Biochemist: The target is a stress-response A/B barrel domain-containing protein from Mycena.

Target sequence: MSGITHIVMFAFEPLATPEEVQGVCDRLLALKDKCLDPQTNKPYLKAVSGGKNNSPEGLNGDFTHAFVIEFANEEDREYYLKKDPQHLGFVKGIAGIVSKAQVIDFVPGVFKF

Starting minibinder: QWELVRIRSRLRKKDGKEFWEVTAILWRRDEETGEEEVRIATFRGPEEEARAFRAEVRRAALAQ

Here is the predicted structure of the unmutated complex.
Amino acid sequence: MSGITHIVMFAFEPLATPEEVQGVCDRLLALKDKCLDPQTNKPYLKAVSGGKNNSPEGLNGDFTHAFVIEFANEEDREYYLKKDPQHLGFVKGIAGIVSKAQVIDFVPGVFKF
Amino acid sequence: QWELVRIRSRLRKKDGKEFWEVTAILWRRDEETGEEEVRIATFRGPEEEARAFRAEVRRAALAQ
């Protein structure tokens, strides 16, 4: 069953500490358990993963970390992005730590413009 | 009530000397008028003090 893949890449402020960077990573991964459907009170994110770039090609620009979230459908993504207080609080909490973010979403197997 | 929007840190060089420039952008909406206010605070100095300034700005924003 295909859903929506949400990819996020972060670059960090030069003066962010290793502890702050690790904290952003931990808090993003924790959203898997903390983001709850308001009707069922159960987790609705299908998957959350991420890591530090280890590609040897040097094509990452300023981005050092990437994360992948899998949504079951558009409704879950819309709630996550616009309403979910755990996600909105996460976004507020990274101010001054993350210097850049880039995002791409896709439905697996859909390539047509 | 002030919300931290961003911190930008840059290593600058002038007259052969390096220093950090740390700029914090803060925002709030006046509850009585609905007007938005932006405040910019800038620190310039050595790395240890720049880190302290950054930590204080984040601490103050999170303490509300």
């Amino acid at each position: 069953m295909s859903g929506i893949t949400h990819i996020v890449m972060f670059a960090f402020e030069p003066l962010a500490t290793p502890e702050e960077v690790q904290g952003v990573c931990d808090r993003l991964l924790a959203l898997k358990d903390k983001c709850l459907d308001p009707q069922t009170n159960k987790p609705y994110l299908k998957a959350v993963s991420g890591g530090k770039n280890n590609s040897p090609e040097g094509l990452n620009g300023d981005f050092t970390h990437a994360f992948v979230i899998e949504f079951a459908n558009e409704e879950d993504r819309e709630y996550y992005l616009k309403k979910d207080p755990q996600h909105l609080g996460f976004v507020k909490g990274i101010a001054g730590i993350v210097s850049k973010a880039q995002v791409i979403d896709f439905v697996p197997g859909v390539f047509k413009f | 009530q002030w919300e931290l929007v961003r911190i930008r840190s840059r290593l600058r060089k002038k007259d052969g000397k390096e220093f950090w420039e740390v700029t914090a952008i803060l925002w709030r909406r006046d509850e009585e008028t609905g007007e938005e206010e932006v405040r910019i605070a800038t620190f310039r100095g050595p790395e240890e003090e720049a880190r302290a300034f950054r930590a204080e700005v984040r601490r103050a924003a999170l303490a509300q």

Structural biologist: However plausible they seem, all structures and binding effects here are computed rather than measured.

Biochemist: What happens with the binder replacements Glu3 to Gln, Arg8 to Pro and Arg58 to Tyr?

Structural biologist: Computed binding goes down sharply, so the starting design remains the incumbent. Arg58, on the binder's helix, forms a salt bridge with target Glu20 and hydrogen-bonds to the target's Ala95 backbone. Tyrosine still rests against target Ile97 and bonds to the Gly93 backbone instead, but lacks the charge to pair with Glu20, a plausible cost. Gln3 also loses touch with target Lys92, while position 8 grazes target Glu13 as before.

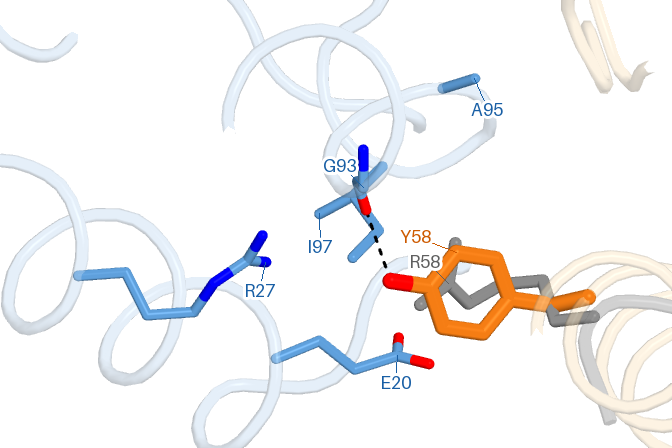
Arg58 to Tyr near target Glu20, Gly93, Ala95 and Ile97, with the old side chain gray, the new one orange and target residues blue. Throughout, dashed lines are the polar contacts of just the one model drawn; the text counts only contacts that most of the models share.

Biochemist: And Arg8 to Asn, Val22 to Asp and Arg54 to Tyr?

Structural biologist: A large predicted loss, with no reliable docked structure. Helical Arg54 normally lies against target Leu15 and Ala16, pairs with Glu20 and hydrogen-bonds to the Gly96 backbone. Tyrosine cannot supply that charge, and Asp22 would put a carboxylate near hydrophobic target Leu15. Either could contribute.

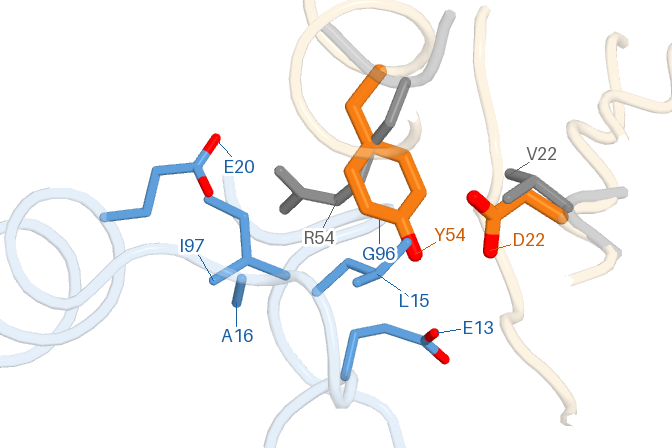
Arg54 to Tyr and Val22 to Asp, overlaid on the incumbent's pose near target Leu15, Glu20 and Gly96.

Biochemist: How about Trp20 to Tyr, Trp27 to Phe and Arg54 to Ala?

Structural biologist: This is expected to be a much weaker binder, and its placement is uncertain. The binder's Trp20, on the third strand, covers target Pro14 and Leu15; tyrosine offers a smaller ring. Alanine removes Arg54's reach and charge. Trp27 has no lasting target contact.

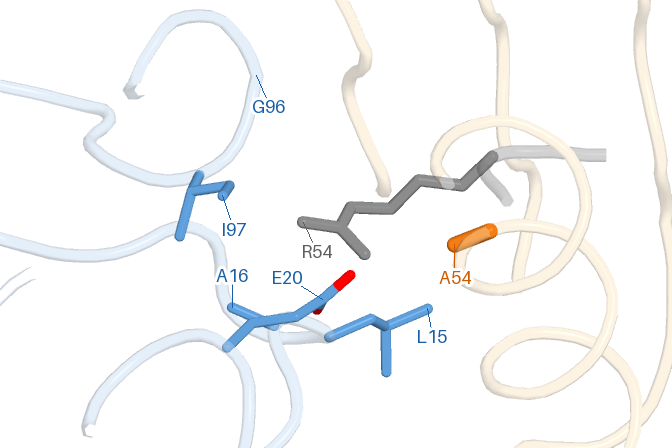
Arg54 to Ala beside target Leu15, Ala16, Glu20 and Gly96.

Biochemist: What about Val5 to Leu, Ser9 to Asp and Arg54 to Asp?

Structural biologist: That is predicted to be strongly deleterious, leaving no dependable binding mode. Ser9, on the second strand, hydrogen-bonds to target Glu13 through both backbone and side chain. The aspartates would face target Glu13 and Glu20, so repulsion is a reasonable inference. Val5 only brushes target Ala95.

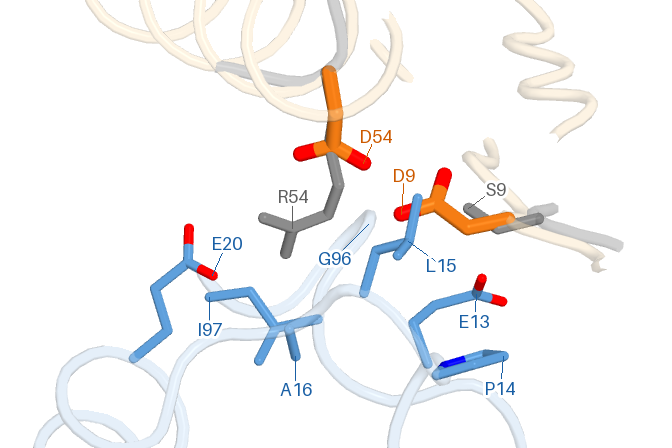
Ser9 to Asp and Arg54 to Asp, overlaid on the incumbent's pose near target Glu13, Leu15 and Glu20.

Biochemist: Suppose Glu3 goes to Tyr, Leu4 to His and Ile7 to Tyr.

Structural biologist: Computed binding drops steeply, and the docking is unresolved. In the incumbent, Glu3 and Leu4 on the first strand meet target Lys92 and Ala95, and Ile7 in the following loop meets target Gly96. Rings with polar groups may fit poorly against such small residues as alanine and glycine.

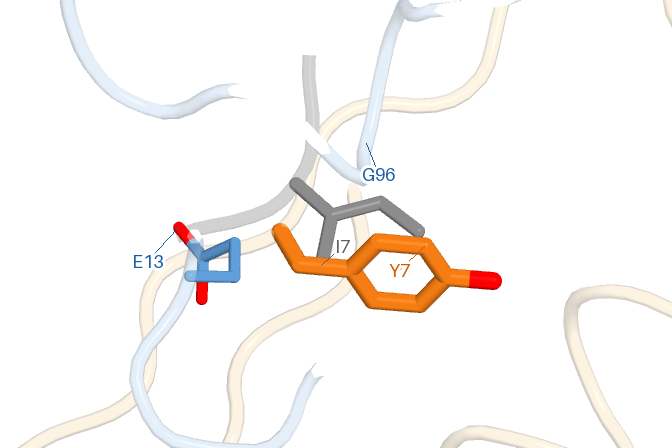
Ile7 to Tyr near target Glu13 and Gly96.

Biochemist: And Trp20 to Tyr, Thr42 to Ser and Arg54 to Ala?

Structural biologist: Another large predicted loss without a trustworthy complex. Thr42, on the fifth strand, makes no regular target contact. Tyr20 and Ala54 recur from the Phe27 design, which implicates that pair without separating them.

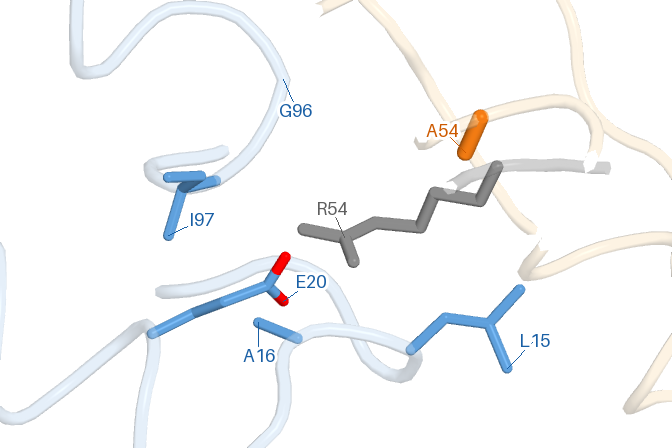
Arg54 to Ala with target Leu15, Glu20, Gly96 and Ile97.

Biochemist: What follows from Glu3 to Ser, Ala50 to Pro and Arg51 to Val?

Structural biologist: The combination is computed to be highly unfavorable, with no settled orientation. Arg51 leans on target Leu15 and hydrogen-bonds to its backbone, which valine's side chain cannot do. Proline at neighboring position 50 may also distort the binder's helix.

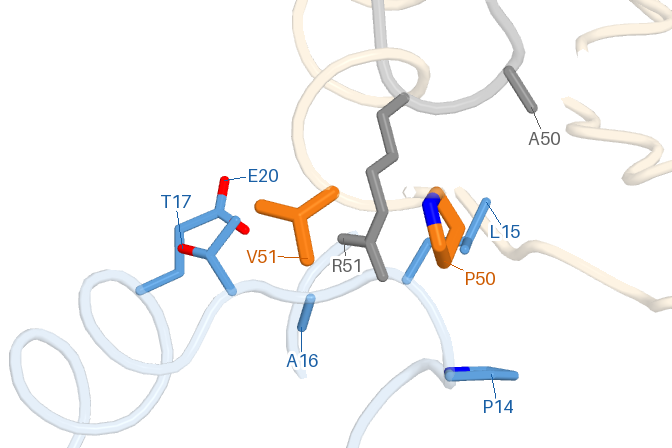
Arg51 to Val and Ala50 to Pro, overlaid on the incumbent's pose near target Pro14, Leu15 and Ala16.

Biochemist: How do Val5 to Leu, Ile7 to Met and Glu32 to Lys fare?

Structural biologist: They are predicted to be about neutral, and the incumbent stays. Leu5 skims target Ala95 as valine does, and Met7 preserves the packing on target Gly96, so these hydrophobic exchanges seem tolerated. Loop position 32 has no persistent target contact with either charge.

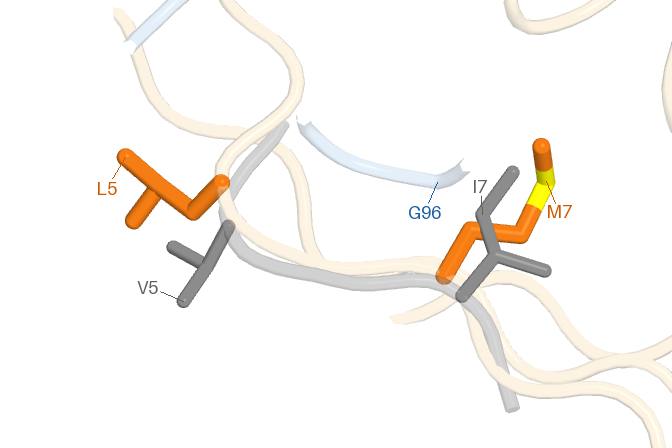
Ile7 to Met and Val5 to Leu, with target Gly96.

Biochemist: And Val22 to Lys, Arg51 to Met and Arg58 to Lys?

Structural biologist: Computed binding goes far down, and no convincing complex emerges. Methionine cannot reproduce Arg51's hydrogen bond, and Lys22 brings charge near target Leu15. Lys58 stays positive but lacks the branched guanidinium group that may let arginine engage target Glu20 and Ala95 together.

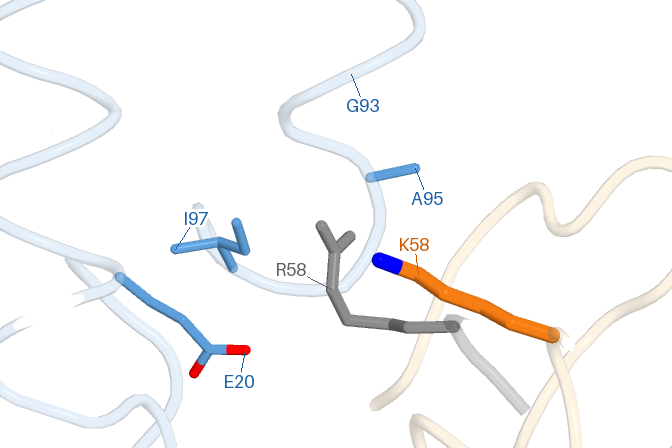
Arg58 to Lys, overlaid on the incumbent's pose near target Glu20, Ala95 and Ile97.

Biochemist: What about Arg6 to Lys, Ser9 to Lys and Glu47 to Ala?

Structural biologist: A much weaker binder is expected, with its position in doubt. Lys9 might seem complementary to target Glu13, but could crowd the spot where serine nestles against target Leu15. Alanine also shortens helical Glu47, which touches that same leucine. Arg6 has only glancing contact with target Gly96.

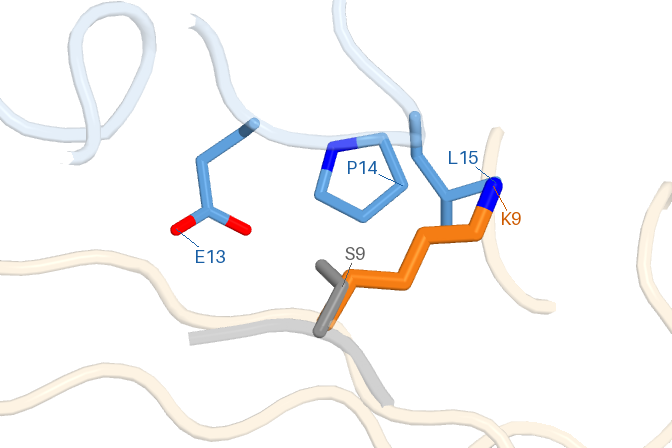
Ser9 to Lys, overlaid on the incumbent's pose beside target Glu13, Pro14 and Leu15.

Biochemist: Consider Ile7 to Ser, Glu47 to Tyr and Arg58 to Lys.

Structural biologist: The predicted loss is large, and the geometry unreliable. Serine removes hydrophobic cover from target Gly96, while tyrosine adds bulk beside target Leu15. Lys58 appears again, but its companions prevent assigning it the blame.

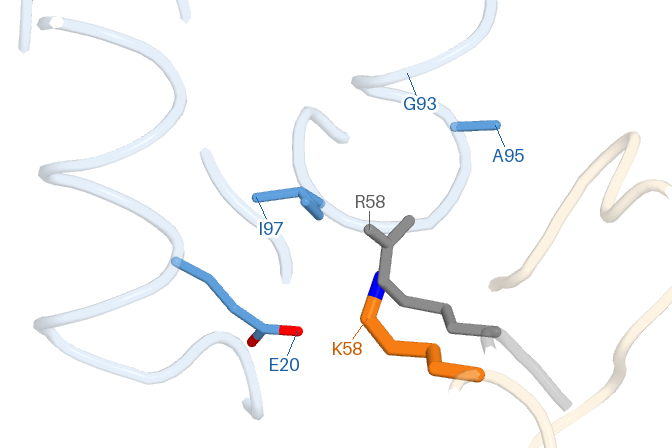
Arg58 to Lys near target Glu20, Gly93, Ala95 and Ile97.

Biochemist: And Glu3 to Ile, Ile7 to Val and Glu47 to His?

Structural biologist: That is predicted to be severely deleterious. Ile3 gives up target Lys92 and His47 scarcely reaches target Leu15, although Val7 retains target Gly96. The binder's Arg58 even gains a hydrogen bond to the target's Gly93 backbone and packing against Gly96. These mixed changes do not readily explain so large a drop.

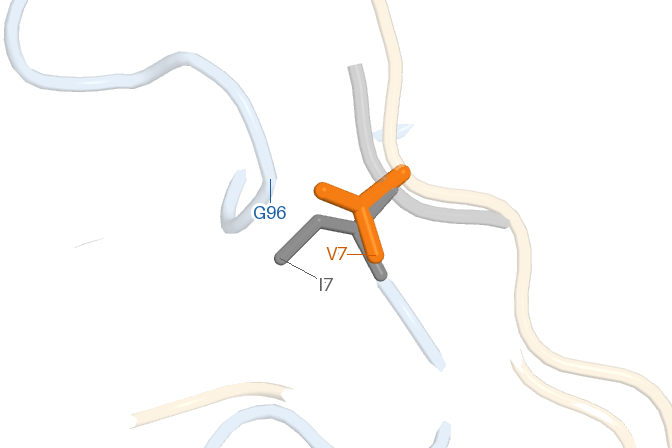
Ile7 to Val against target Gly96.

Biochemist: What comes of Glu3 to Tyr, Ser9 to Tyr and Trp20 to Val?

Structural biologist: Computed binding falls heavily, with no credible docking. Tyrosine may be too large for serine's place beside target Glu13, while valine probably leaves much of target Pro14 and Leu15 uncovered.

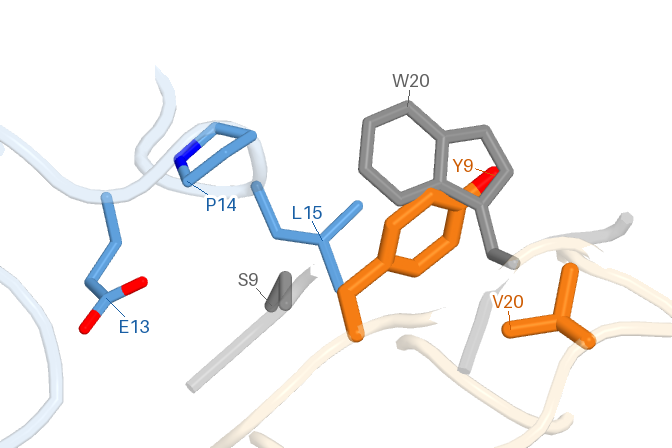
Ser9 to Tyr and Trp20 to Val near target Glu13, Pro14 and Leu15.

Biochemist: How about Ser9 to Gln, Arg54 to Ile and Arg58 to Val?

Structural biologist: They are computed to be very unfavorable. Gln9 keeps the backbone bond to target Glu13 and adds bonds to the Leu15 and Gly96 backbones, while the binder's Arg6 gains a salt bridge with Glu13. But Ile54 retains only target Leu15, Val58 has no stable contact, and Glu3 leaves target Lys92. Losing the arginines' pairing with target Glu20 probably outweighs the additions.

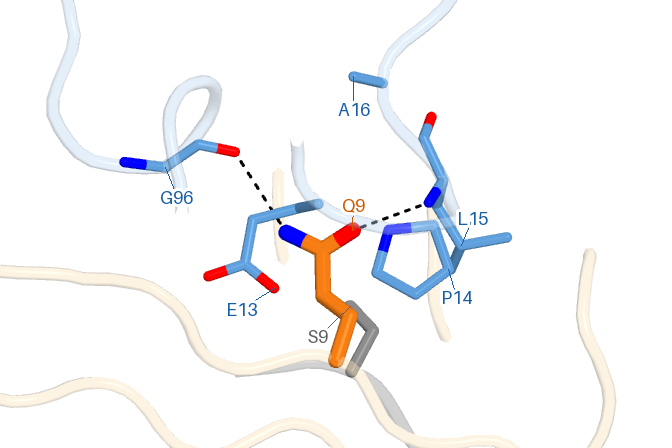
Ser9 to Gln among target Glu13, Leu15 and Gly96.

Biochemist: And Val5 to Leu, Ile7 to Met and Arg8 to Pro?

Structural biologist: Computed binding goes up, and this design becomes the incumbent. The replaced positions touch the same target residues as before, while Arg58 gains a hydrogen bond to the target's Gly93 backbone. Leu5 and Met7 are predicted to be neutral alongside Lys32, which points tentatively to Pro8, perhaps stiffening the loop before Ser9. Pro8 also occurs in the Tyr58 design, so it guarantees nothing.

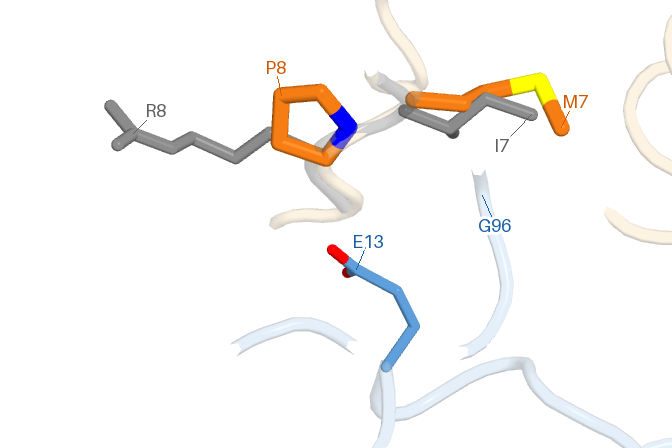
Ile7 to Met and Arg8 to Pro near target Glu13 and Gly96.

Biochemist: From there, what about Leu4 to Pro, Pro8 to His and Arg54 to Lys?

Structural biologist: A large predicted loss, so the incumbent stands. Lys54 keeps its target Leu15 packing and Gly96 bond, but pairs with Glu13 instead of Glu20, and Arg58 loses its Glu20 salt bridge too. Positive charge alone may not suffice. Pro4 also withdraws largely from target Ala95 and could disrupt the first strand, while His8 merely grazes target Glu13.

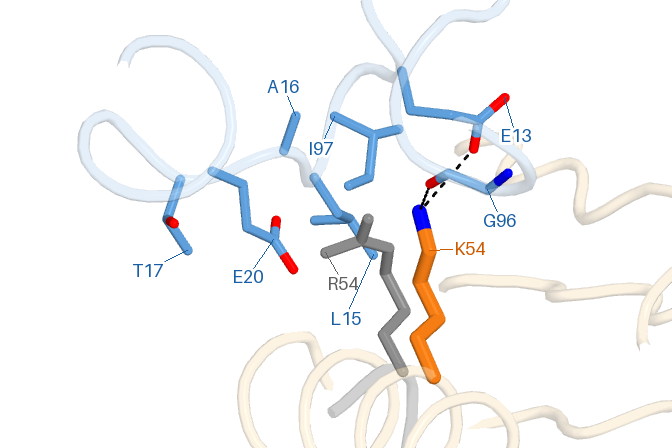
Arg54 to Lys among target Glu13, Leu15, Glu20 and Gly96.

Biochemist: And Ser9 to Gly, Arg51 to Met and Arg54 to Leu?

Structural biologist: This is expected to be a far weaker binder, with no well-defined placement. Methionine and leucine could cover target Leu15, but their side chains cannot bond to its backbone or pair with target Glu20. Glycine may also loosen the strand that meets target Glu13.

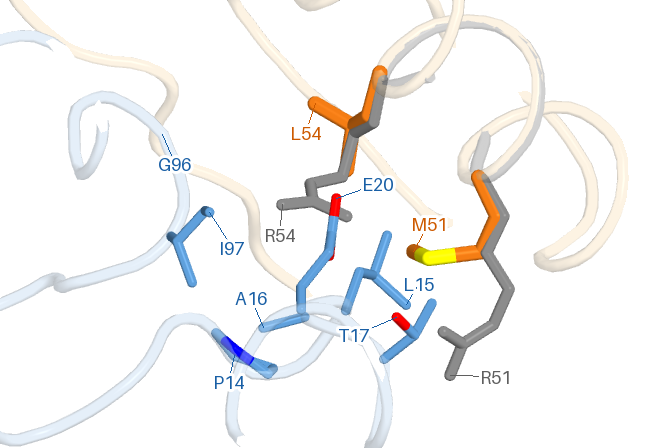
Arg54 to Leu and Arg51 to Met, overlaid on the incumbent's pose near target Leu15, Glu20 and Gly96.

Biochemist: What happens with Glu3 to Gln, Ala24 to Pro and Ala61 to Ile?

Structural biologist: They are predicted to be beneficial, giving a new incumbent. The contacts do not explain why: Gln3 only brushes target Lys92, neither Pro24 in a loop nor Ile61 on the helix steadily touches the target, and Arg58 loses its bond to target Gly93. An effect on the binder's own fold is possible.

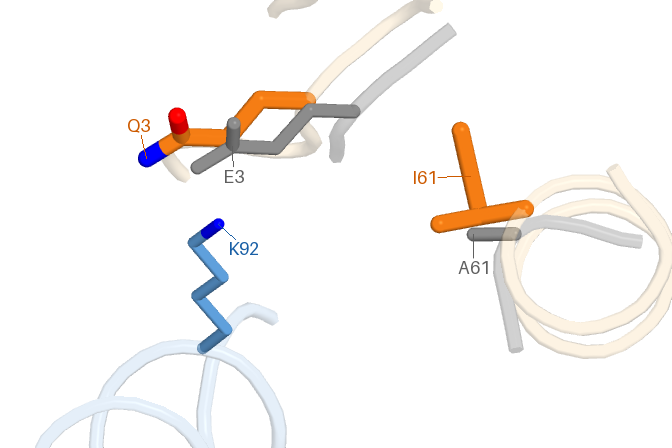
Glu3 to Gln and Ala61 to Ile, with target Lys92.

Biochemist: Which design is best overall?

Structural biologist: That one, carrying Gln3, Leu5, Met7, Pro8, Pro24 and Ile61. It is expected to be a much stronger binder than the start, and its interface is modelled with confidence.

Final sequence: QWQLLRMPSRLRKKDGKEFWEVTPILWRRDEETGEEEVRIATFRGPEEEARAFRAEVRRAILAQ

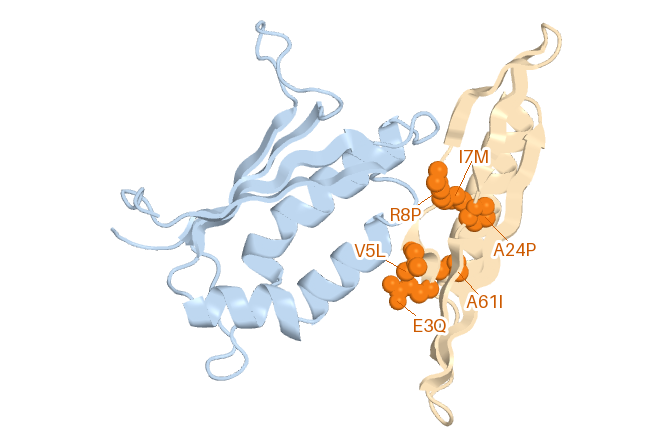
The final complex, with the target pale blue, the binder pale orange and side chains differing from the start as orange spheres.

Biochemist: So what does this target want from a binder?

Structural biologist: The predictions favor arginines at binder positions 54 and 58, pairing with target Glu20 and bonding to the backbone at Gly96 and Ala95, even though Arg58 sits near the like charge of target Arg27. They favor surrounding target Leu15 with a broad aromatic Trp20, Glu47, a hydrogen-bonding Arg51 and a small Ser9 whose backbone bonds to target Glu13. Hydrophobic Leu4 and Met7 cover target Ala95 and Gly96.

Because replacements come in groups, individual preferences remain inferences. Still, the predictions argue against replacing the interface arginines, even with lysine, against acids facing target Glu13 or Glu20, against shrinking Trp20, and against proline at positions 4 or 50. The predicted gains come from changes around this core that leave its side chains in place.